# Mutating a nanobody against a charged surface of an ester cyclase

The site on the ester cyclase from Nitrolancea hollandica Lb posed a problem of mixed chemistry. Its helices and loops presented arginines and aspartates alongside proline, leucine and threonine. A binder to such a surface has to cover nonpolar atoms without stranding charged groups away from water or a partner.

Target sequence: MSVEANMAIIQRRYQDLNRHDLDAAMTLLAPNFVFYAPGATEVTDASGWRRFFTMYYRAFPDLRFIEDQAFASGNNVALRWTAHGTQLNEFLSVPPTGKQITTLGIALFHIEGDKIAAEWLEFDQLGLVQQLGVILVRGRLASS

Starting nanobody, 112 residues: EVQLVESGGGLVQAGGSLRLSCVASGINISSSQLAWYRQPPGNERDWVATIAGDLTAYADSVKGRFTVSRDNAKNTLYLQMNSLEPEDTATYYCWDYDNEIWGQGTLVTVSS

Predicted structure:
């Protein structure tokens, strides 16, 4: 689709995420959708994408994205974003801390028709966990 | 069987207040993570507020006006809504994160 139409799909994606409506957000995913989660060496699919975001919303129920800067060329959209949240529940074996986090990230989207066919998502997960007051040491989390 | 039943919705004038209730059965509300969501007419569902243990979080659009709380003896979640605006008009739902269960909803209409 046009650059403008592809950008609108991504704007709708983040509107759905900021309403915490994963059912609505999943309607934008193509049947052949592939998801490259942060730090993953293997792809997953729409159900893996749903599990990923479910884990984050459970831990950070006020999770909110700001679309900082978007670039589009052909059927690809790149987005630099900022996320804010407060840890109200367990996250990666870290007990609830009540701490606020801010993290920056980048997502790349490939659009086919009017659907998202692929998403590459990256952000500093270690930095996020460090904001919660812990440090990862040799594959274990430790309180700071 | 887990059930959530909302009540307390109605018609209220702008600037008014309303308290919603969500009575839970089949779960212990004191140990649950629960949320309020709302769906404006003809629009998508929005997150409003969450309570987990002693911690709460709110959507920016309702901060300072809405308060989520619970009464463990009544196994009931509350949403106190103050300084209501026409944009707060919606069907309000409670949500249980652990069981992924919605209530049936209660309609709030805020007239200008």
């Amino acid at each position: 689709m046009s650059v403008e139409a592809n950008m609108a799909i991504i704007q709708r994606r983040y509107q759905d995420l900021n309403r915490h409506d994963l059912d609505a957000a999943m309607t934008l995913l193509a049947p052949n959708f592939v998801f490259y989660a942060p730090g993953a060496t293997e792809v997953t699919d729409a159900s893996g994408w749903r599990r990923f975001f479910t884990m984050y919303y459970r831990a950070f129920p006020d999770l909110r994205f700001i679309e900082d800067q978007a670039f589009a060329s052909g059927n690809n959209v790149a987005l630099r974003w900022t996320a804010h949240g407060t840890q109200l529940n367990e996250f990666l074996s870290v007990p609830p801390t009540g701490k606020q986090i801010t993290t920056l990230g980048i997502a790349l989207f490939h659009i086919e028709g009017d659907k998202i066919a692929a998403e590459w998502l990256e952000f500093d997960q270690l930095g996020l966990v460090q904001q919660l007051g812990v440090i990862l040491v040799r594959g274990r989390l430790a309180s700071s | 069987e887990v059930q959530l039943v909302e009540s307390g919705g109605g018609l209220v004038q702008a600037g008014g207040s309303l308290r919603l209730s969500c009575v839970a059965s089949g779960i212990n509300i004191s140990s649950s993570q629960l949320a309020w969501y709302r769906q404006p007419p003809g629009n998508e569902r929005d997150w409003v507020a969450t309570i987990a243990g002693d911690l709460t979080a709110y959507a920016d659009s309702v901060k300072g006006r809405f308060t989520v709380s619970r009464d463990n003896a009544k196994n009931t979640l509350y949403l106190q809504m103050n300084s209501l605006e026409p944009e707060d008009t919606a069907t309000y739902y409670c949500w249980d994160y652990d069981n992924e269960i919605w209530g049936q909803g209660t309609l709030v209409t805020v007239s200008s």

All structures and binding outcomes described here came from computation, and none was measured. Residues are numbered sequentially along each chain, without an antibody numbering scheme. Every mutation was made in the nanobody, and each design was compared with the current lead, the best design up to that point.

In the starting model, the nanobody's framework residues Tyr37 and Glu44 to Trp47 lay along target Arg19, His20, Asp21 and Asp23, with Trp47 also reaching Pro61 and Asp62. CDR2 faced the target's Pro61, Asp62, Leu88 and Gly98, while CDR1 and CDR3 converged on target Arg58.

## Threonine 50 to leucine

Mutating threonine 50 to leucine in CDR2 was predicted to diminish binding. Thr50 had rested against target Pro61, whereas the leucine design could not be placed on the target with confidence. Leucine is a reasonable partner for a proline ring in principle, so its greater bulk or the loss of the threonine hydroxyl may have been responsible. The starting design remained the lead.

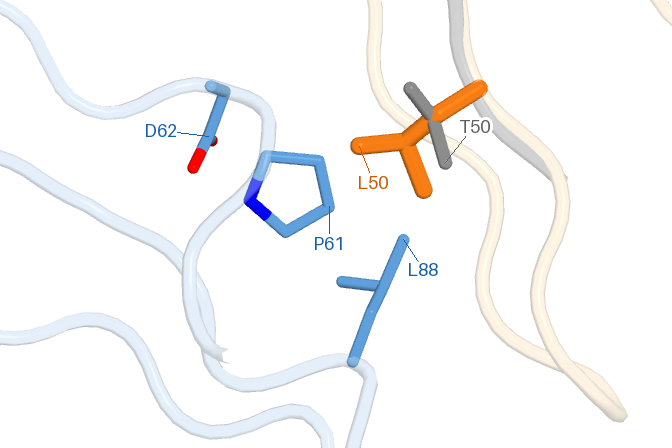
Threonine 50 to leucine, laid onto the earlier design's pose near target Pro61, Asp62 and Leu88, with the old side chain gray, the new one orange and target residues blue. Each close-up shows one of several predicted models, with close polar atoms joined by dashes; the text follows the consensus of the predictions, so the two can differ.

## Glutamine 33 to methionine

With glutamine 33 changed to methionine in CDR1, predicted binding was much stronger. Gln33 had lain against target Arg58 and Asn89, forming hydrogen bonds with the Arg58 backbone and with Asn89. Met33 gave up those bonds, kept touching both residues and also reached target Pro61. Elsewhere, nanobody Glu44 gained a salt bridge to target Arg19 and nanobody Tyr97 a backbone hydrogen bond to Arg58, while nanobody Arg45 lost its salt bridge to target Asp23.

A flexible nonpolar chain probably suited the proline ring and the aliphatic stem of the arginine better than an amide, which is costly to remove from water. This design became the current lead.

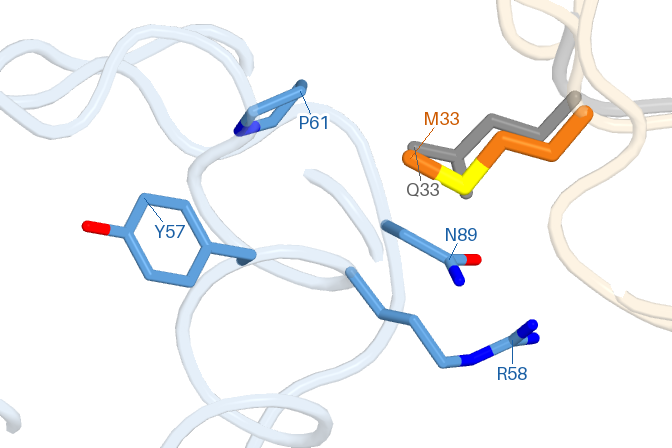
Glutamine 33 to methionine, shown with target Tyr57, Arg58, Pro61 and Asn89.

## Aspartate 98 to tyrosine

The design carrying aspartate 98 to tyrosine in CDR3 ranked far worse. Asp98 had formed a salt bridge with target Arg58, and the mutant yielded no reliable model of the complex. An aromatic ring can stack on an arginine, but that apparently could not replace the charge pair here. Asp98 was retained.

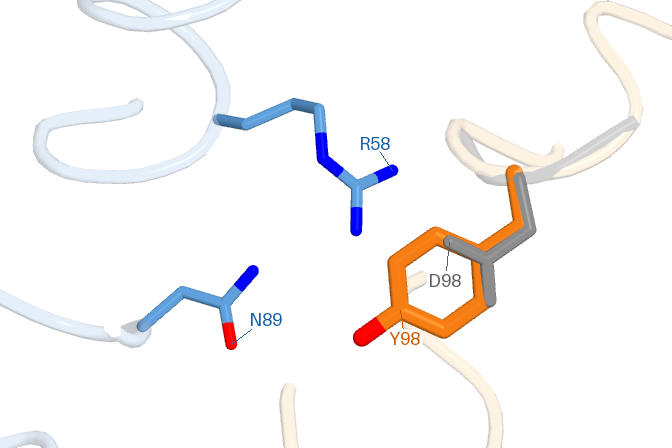
Aspartate 98 to tyrosine, superimposed on the earlier design's pose beside target Arg58 and Asn89.

## Alanine 57 to leucine

Changing alanine 57 to leucine in CDR2 made the nanobody much less likely to bind, by the model. The methyl group of Ala57 had sat against target Asp62 and Leu88. With leucine, the binding geometry was too uncertain to assign contacts. Its longer side chain may have overrun the space between these residues, and the mutation was not kept.

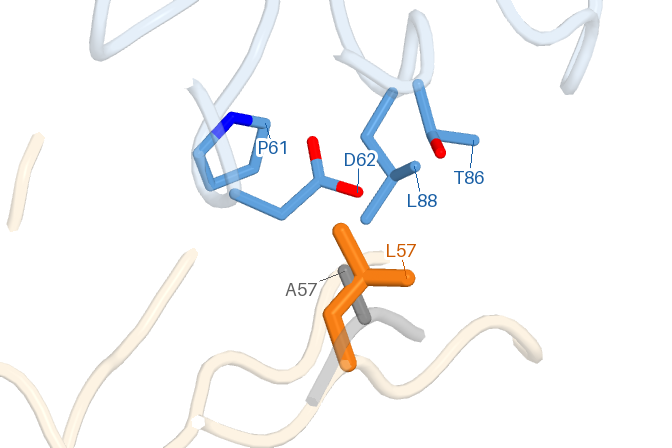
Alanine 57 to leucine, shown with target Pro61, Asp62, Thr86 and Leu88.

## Aspartate 98 to valine

The mutation of aspartate 98 to valine underperformed badly in silico. It removed the carboxylate that paired with target Arg58, and no dependable pose emerged. Because valine is close to aspartate in size, this result pointed to the missing charge more than to crowding. The current lead was unchanged.

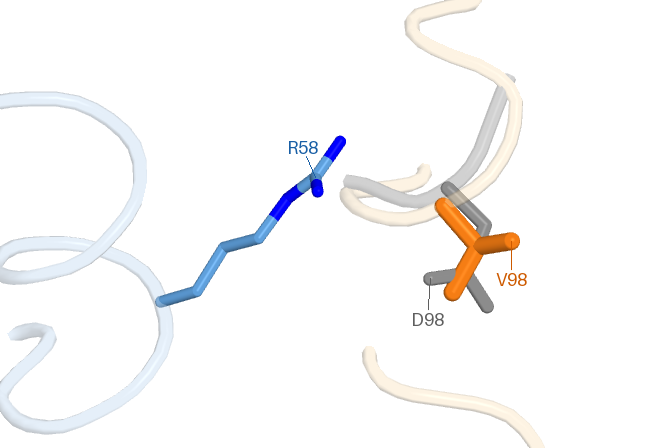
Aspartate 98 to valine, shown with target Arg58.

## Leucine 55 to tryptophan

Predicted binding was weaker after mutating leucine 55 to tryptophan in CDR2. Leu55 had contacted target Leu88 and Gly98, and Trp55 covered both as well as Thr97. However, nanobody Ala52 lost contact with Leu88. Nanobody Glu44 also lost its salt bridge to target Arg19, although it escaped the like charge of target Asp16. The rigid indole may have shifted the nanobody enough to outweigh the added local contact. The lead kept Leu55.

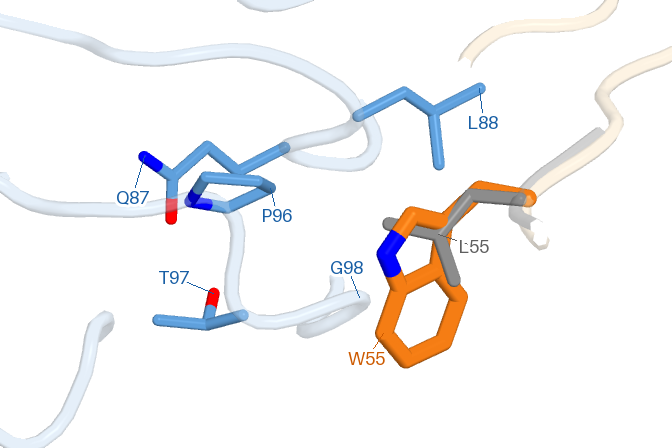
Leucine 55 to tryptophan, shown with target Gln87, Leu88, Pro96, Thr97 and Gly98.

## Threonine 50 to methionine

Replacing threonine 50 with methionine was predicted to diminish binding sharply. In the current lead, Thr50 touched target Pro61 and Leu88, but the methionine design had no well-defined placement. Flexibility evidently did not compensate for a longer side chain without a hydroxyl, and the design was set aside.

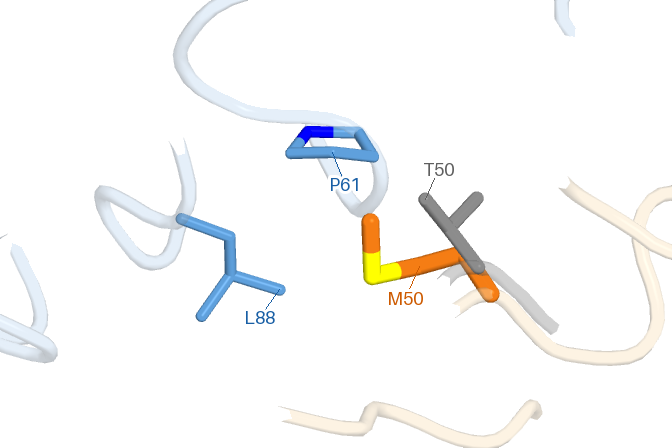
Threonine 50 to methionine, shown with target Pro61 and Leu88.

## Tyrosine 97 to valine

Mutating tyrosine 97 to valine in CDR3 gave a design that ranked far worse. Tyr97 had lain against target Arg58 and made a backbone hydrogen bond to it, whereas Val97 only grazed that residue. The short side chain probably could not reproduce the reach and broad face of the aromatic ring. Tyr97 stayed in the lead.

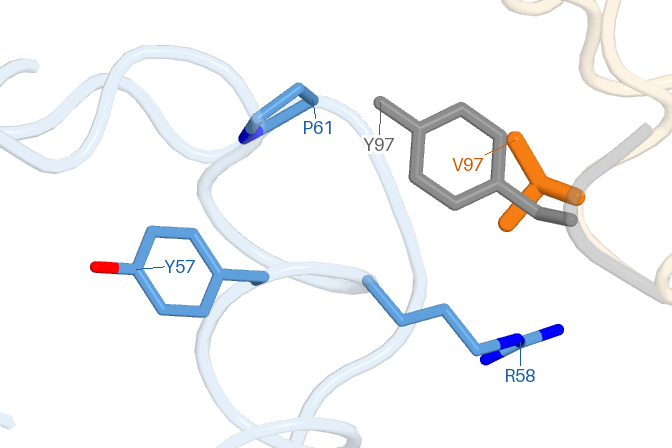
Tyrosine 97 to valine, shown with target Tyr57, Arg58 and Pro61.

## Threonine 56 to phenylalanine

The design with threonine 56 changed to phenylalanine in CDR2 underperformed the lead in silico. Both the old and new side chains made only marginal contact with target Leu88, so the ring added hydrophobic surface without finding a partner. The contacts did not explain the decline, and the mutation was dropped.

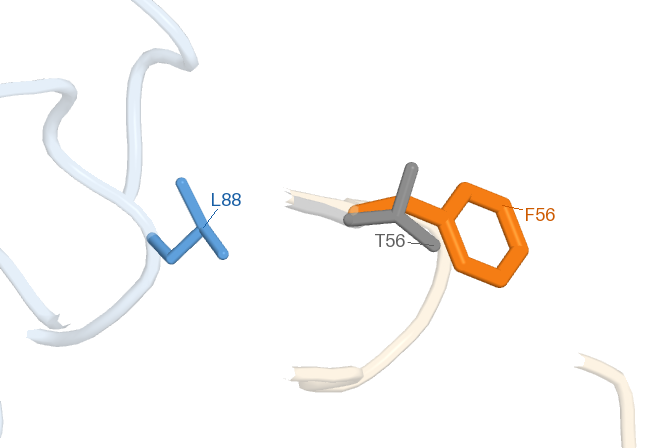
Threonine 56 to phenylalanine, shown with target Leu88.

## Threonine 50 to isoleucine

With threonine 50 mutated to isoleucine, the nanobody was far less likely to bind, by the model. Ile50 kept the contacts with target Pro61 and Leu88 and added Asp62. In the framework, Trp47 gained a hydrogen bond to target His20, but Tyr37 lost both its packing on His20 and its hydrogen bond to that residue's backbone. Nanobody Arg45 also lost a backbone hydrogen bond to target Arg19.

Isoleucine shares the branching of threonine, so branching alone was insufficient. The larger side chain may have disturbed the seating of the neighboring framework. The lead retained Thr50.

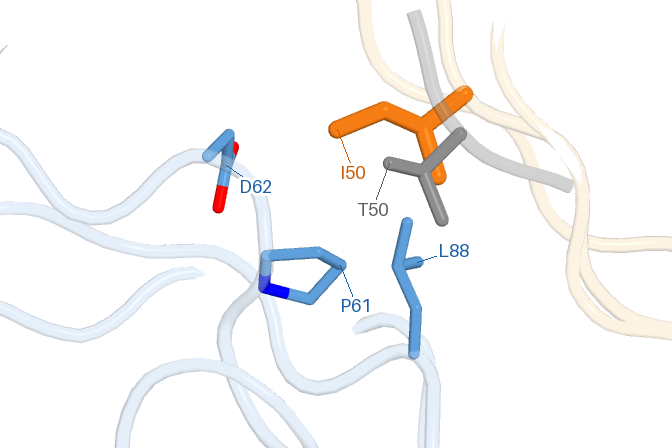
Threonine 50 to isoleucine, shown with target Pro61, Asp62 and Leu88.

## Leucine 55 to arginine

Changing leucine 55 to arginine was predicted to boost binding. Where Leu55 had touched target Leu88 and Gly98, Arg55 lay against Leu88 and Pro96 and formed a hydrogen bond with the Leu88 backbone. Nanobody Ala57 lost its contact with Leu88.

Arginine offers an aliphatic stem for packing and a polar tip that can reach backbone carbonyls. That flexible combination plausibly suited this target loop better than either leucine or the bulky tryptophan. The design, carrying Met33 and Arg55, became the current lead.

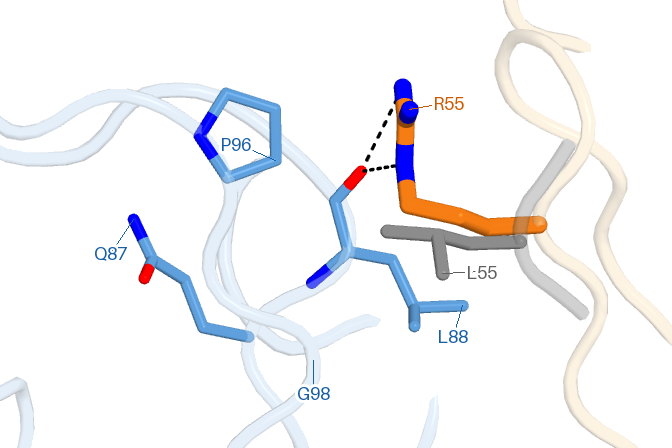
Leucine 55 to arginine, shown with target Gln87, Leu88, Pro96 and Gly98.

## Aspartate 98 to methionine

Predicted binding was much weaker when aspartate 98 was changed to methionine. Met98 still touched target Arg58 but could not form a salt bridge, and nanobody Glu100 paired with the arginine instead. That substitute did not rescue the design. Together with the tyrosine and valine results, this suggested that the negative charge was needed at position 98 itself. The lead kept its aspartate.

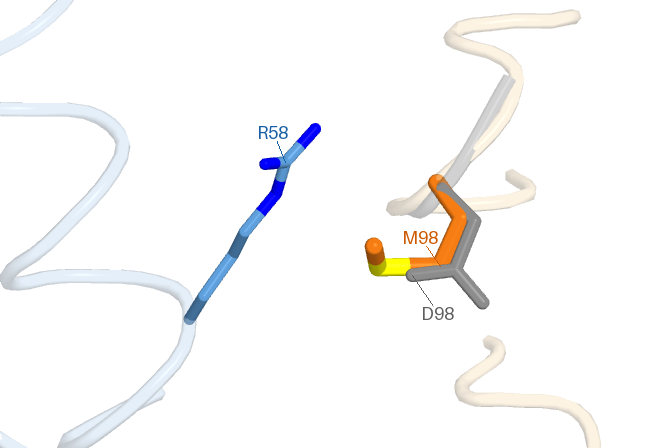
Aspartate 98 to methionine, shown with target Arg58.

## Alanine 57 to valine

The mutation of alanine 57 to valine outperformed the current lead in silico. Ala57 now touched only target Asp62, whereas Val57 also contacted Pro61, Thr86 and Leu88. Nanobody Arg55 moved off target Pro96, settled against Gly98 and gained a hydrogen bond to the backbone of target Thr97.

Valine appeared to fill a shallow space that alanine left partly empty and leucine may have overfilled, although leucine had been tested before Arg55 was present. Val57 was carried forward in the new lead.

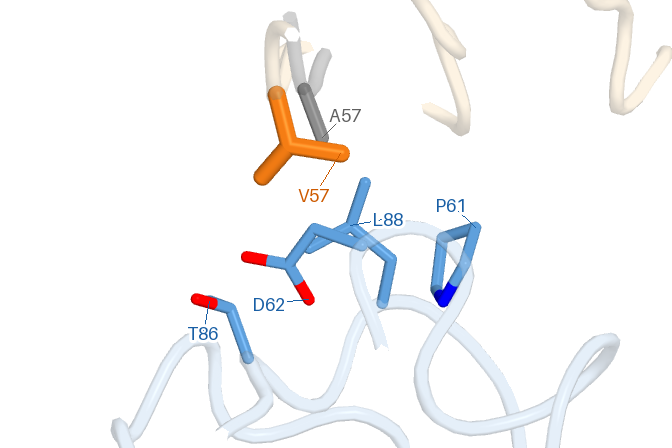
Alanine 57 to valine, shown with target Pro61, Asp62, Thr86 and Leu88.

## Alanine 52 to phenylalanine

Mutating alanine 52 to phenylalanine in CDR2 left predicted binding about the same. Ala52 had touched target Leu88, and Phe52 lay against Asn89 instead. The ring seemed to exchange one contact for another without net benefit, so the lead was unchanged.

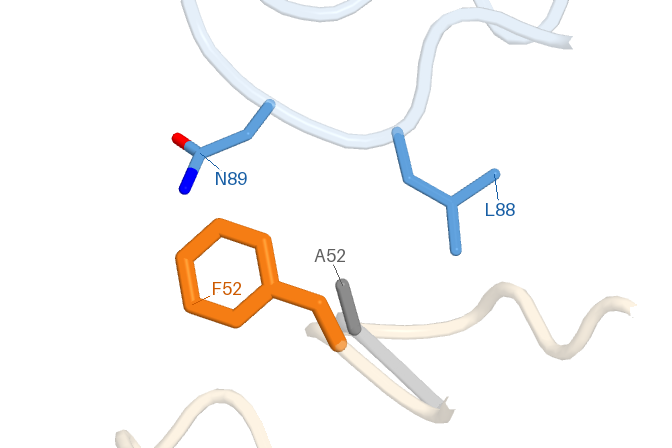
Alanine 52 to phenylalanine, shown with target Leu88 and Asn89.

## Alanine 52 to methionine

The design with alanine 52 changed to methionine ranked about level with the lead. Met52 preserved the contact with target Leu88 and extended to Asn89. As with phenylalanine, the extra bulk was tolerated but unrewarded, perhaps because this position lay at an open edge of the interface. Ala52 was retained.

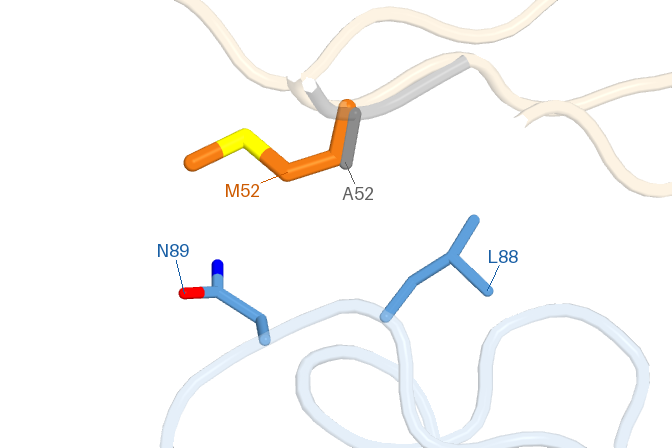
Alanine 52 to methionine, shown with target Leu88 and Asn89.

## Threonine 50 to tyrosine

Changing threonine 50 to tyrosine produced a design that ranked far worse. Tyr50 touched target Pro61, as Thr50 had. Nanobody Arg55, however, returned to target Pro96 and lost both its hydrogen bond to the Thr97 backbone and its contact with Gly98. The ring may have displaced CDR2, consistent with the poor results for the other larger residues at position 50. The mutation was not adopted.

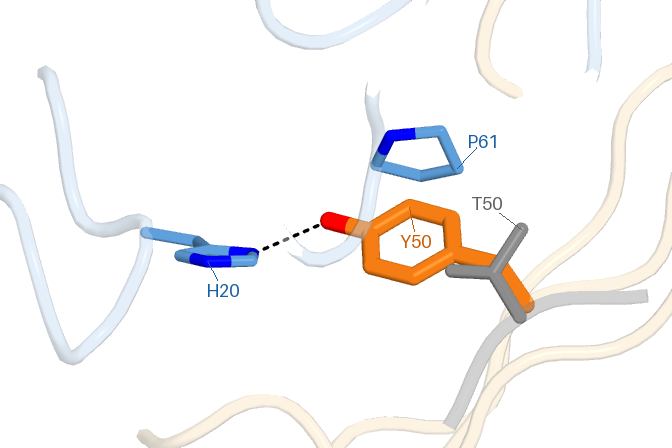
Threonine 50 to tyrosine, shown with target His20 and Pro61.

## The final design

The best design combined glutamine 33 to methionine, leucine 55 to arginine and alanine 57 to valine. It ranked far better than the starting nanobody, and its interface was predicted with confidence.

Final sequence: EVQLVESGGGLVQAGGSLRLSCVASGINISSSMLAWYRQPPGNERDWVATIAGDRTVYADSVKGRFTVSRDNAKNTLYLQMNSLEPEDTATYYCWDYDNEIWGQGTLVTVSS

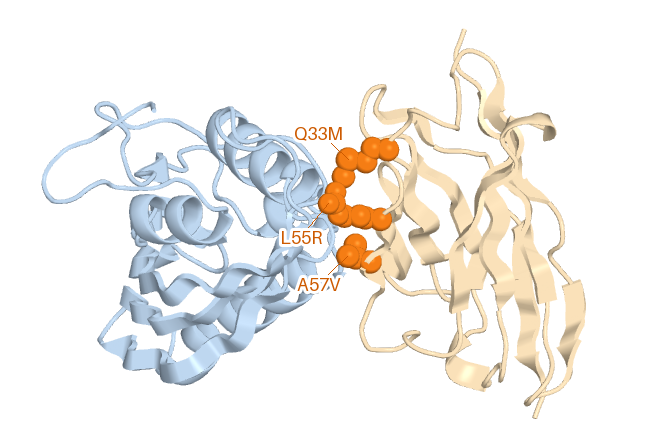
The whole final complex, with the target pale blue, the nanobody pale orange and the side chains that differ from the start as orange spheres.

## What this target wants from a binder

The predictions favored surrounding target Arg58 with complementary nanobody side chains: a carboxylate at position 98, an aromatic ring at 97 and a flexible nonpolar chain at 33 that also reached target Pro61 and Asn89. In CDR2, they favored a small threonine at 50 against Pro61 and a compact valine at 57 among target Pro61, Asp62, Thr86 and Leu88. At 55, they favored an arginine able to pack on Leu88 and hydrogen bond to the target's backbone nearby.

The framework supplied the rest of the modelled interface. Nanobody Glu44 formed salt bridges with target Arg12 and Arg19, and Arg45 did so with target Asp21 and Asp23. Tyr37, Asp46 and Trp47 lay against target Arg19 or His20, with Trp47 extending to Pro61 and Asp62. These positions were not mutated, so their individual importance remained untested.

The predictions disfavored enlarging position 50, removing the charge at 98 and shortening Tyr97 to valine. They also went against leucine at 57, tryptophan at 55 and phenylalanine at 56, while larger residues at 52 brought no gain. Added contact was favored only where the side chain appeared to fit the space and leave the wider interface largely intact.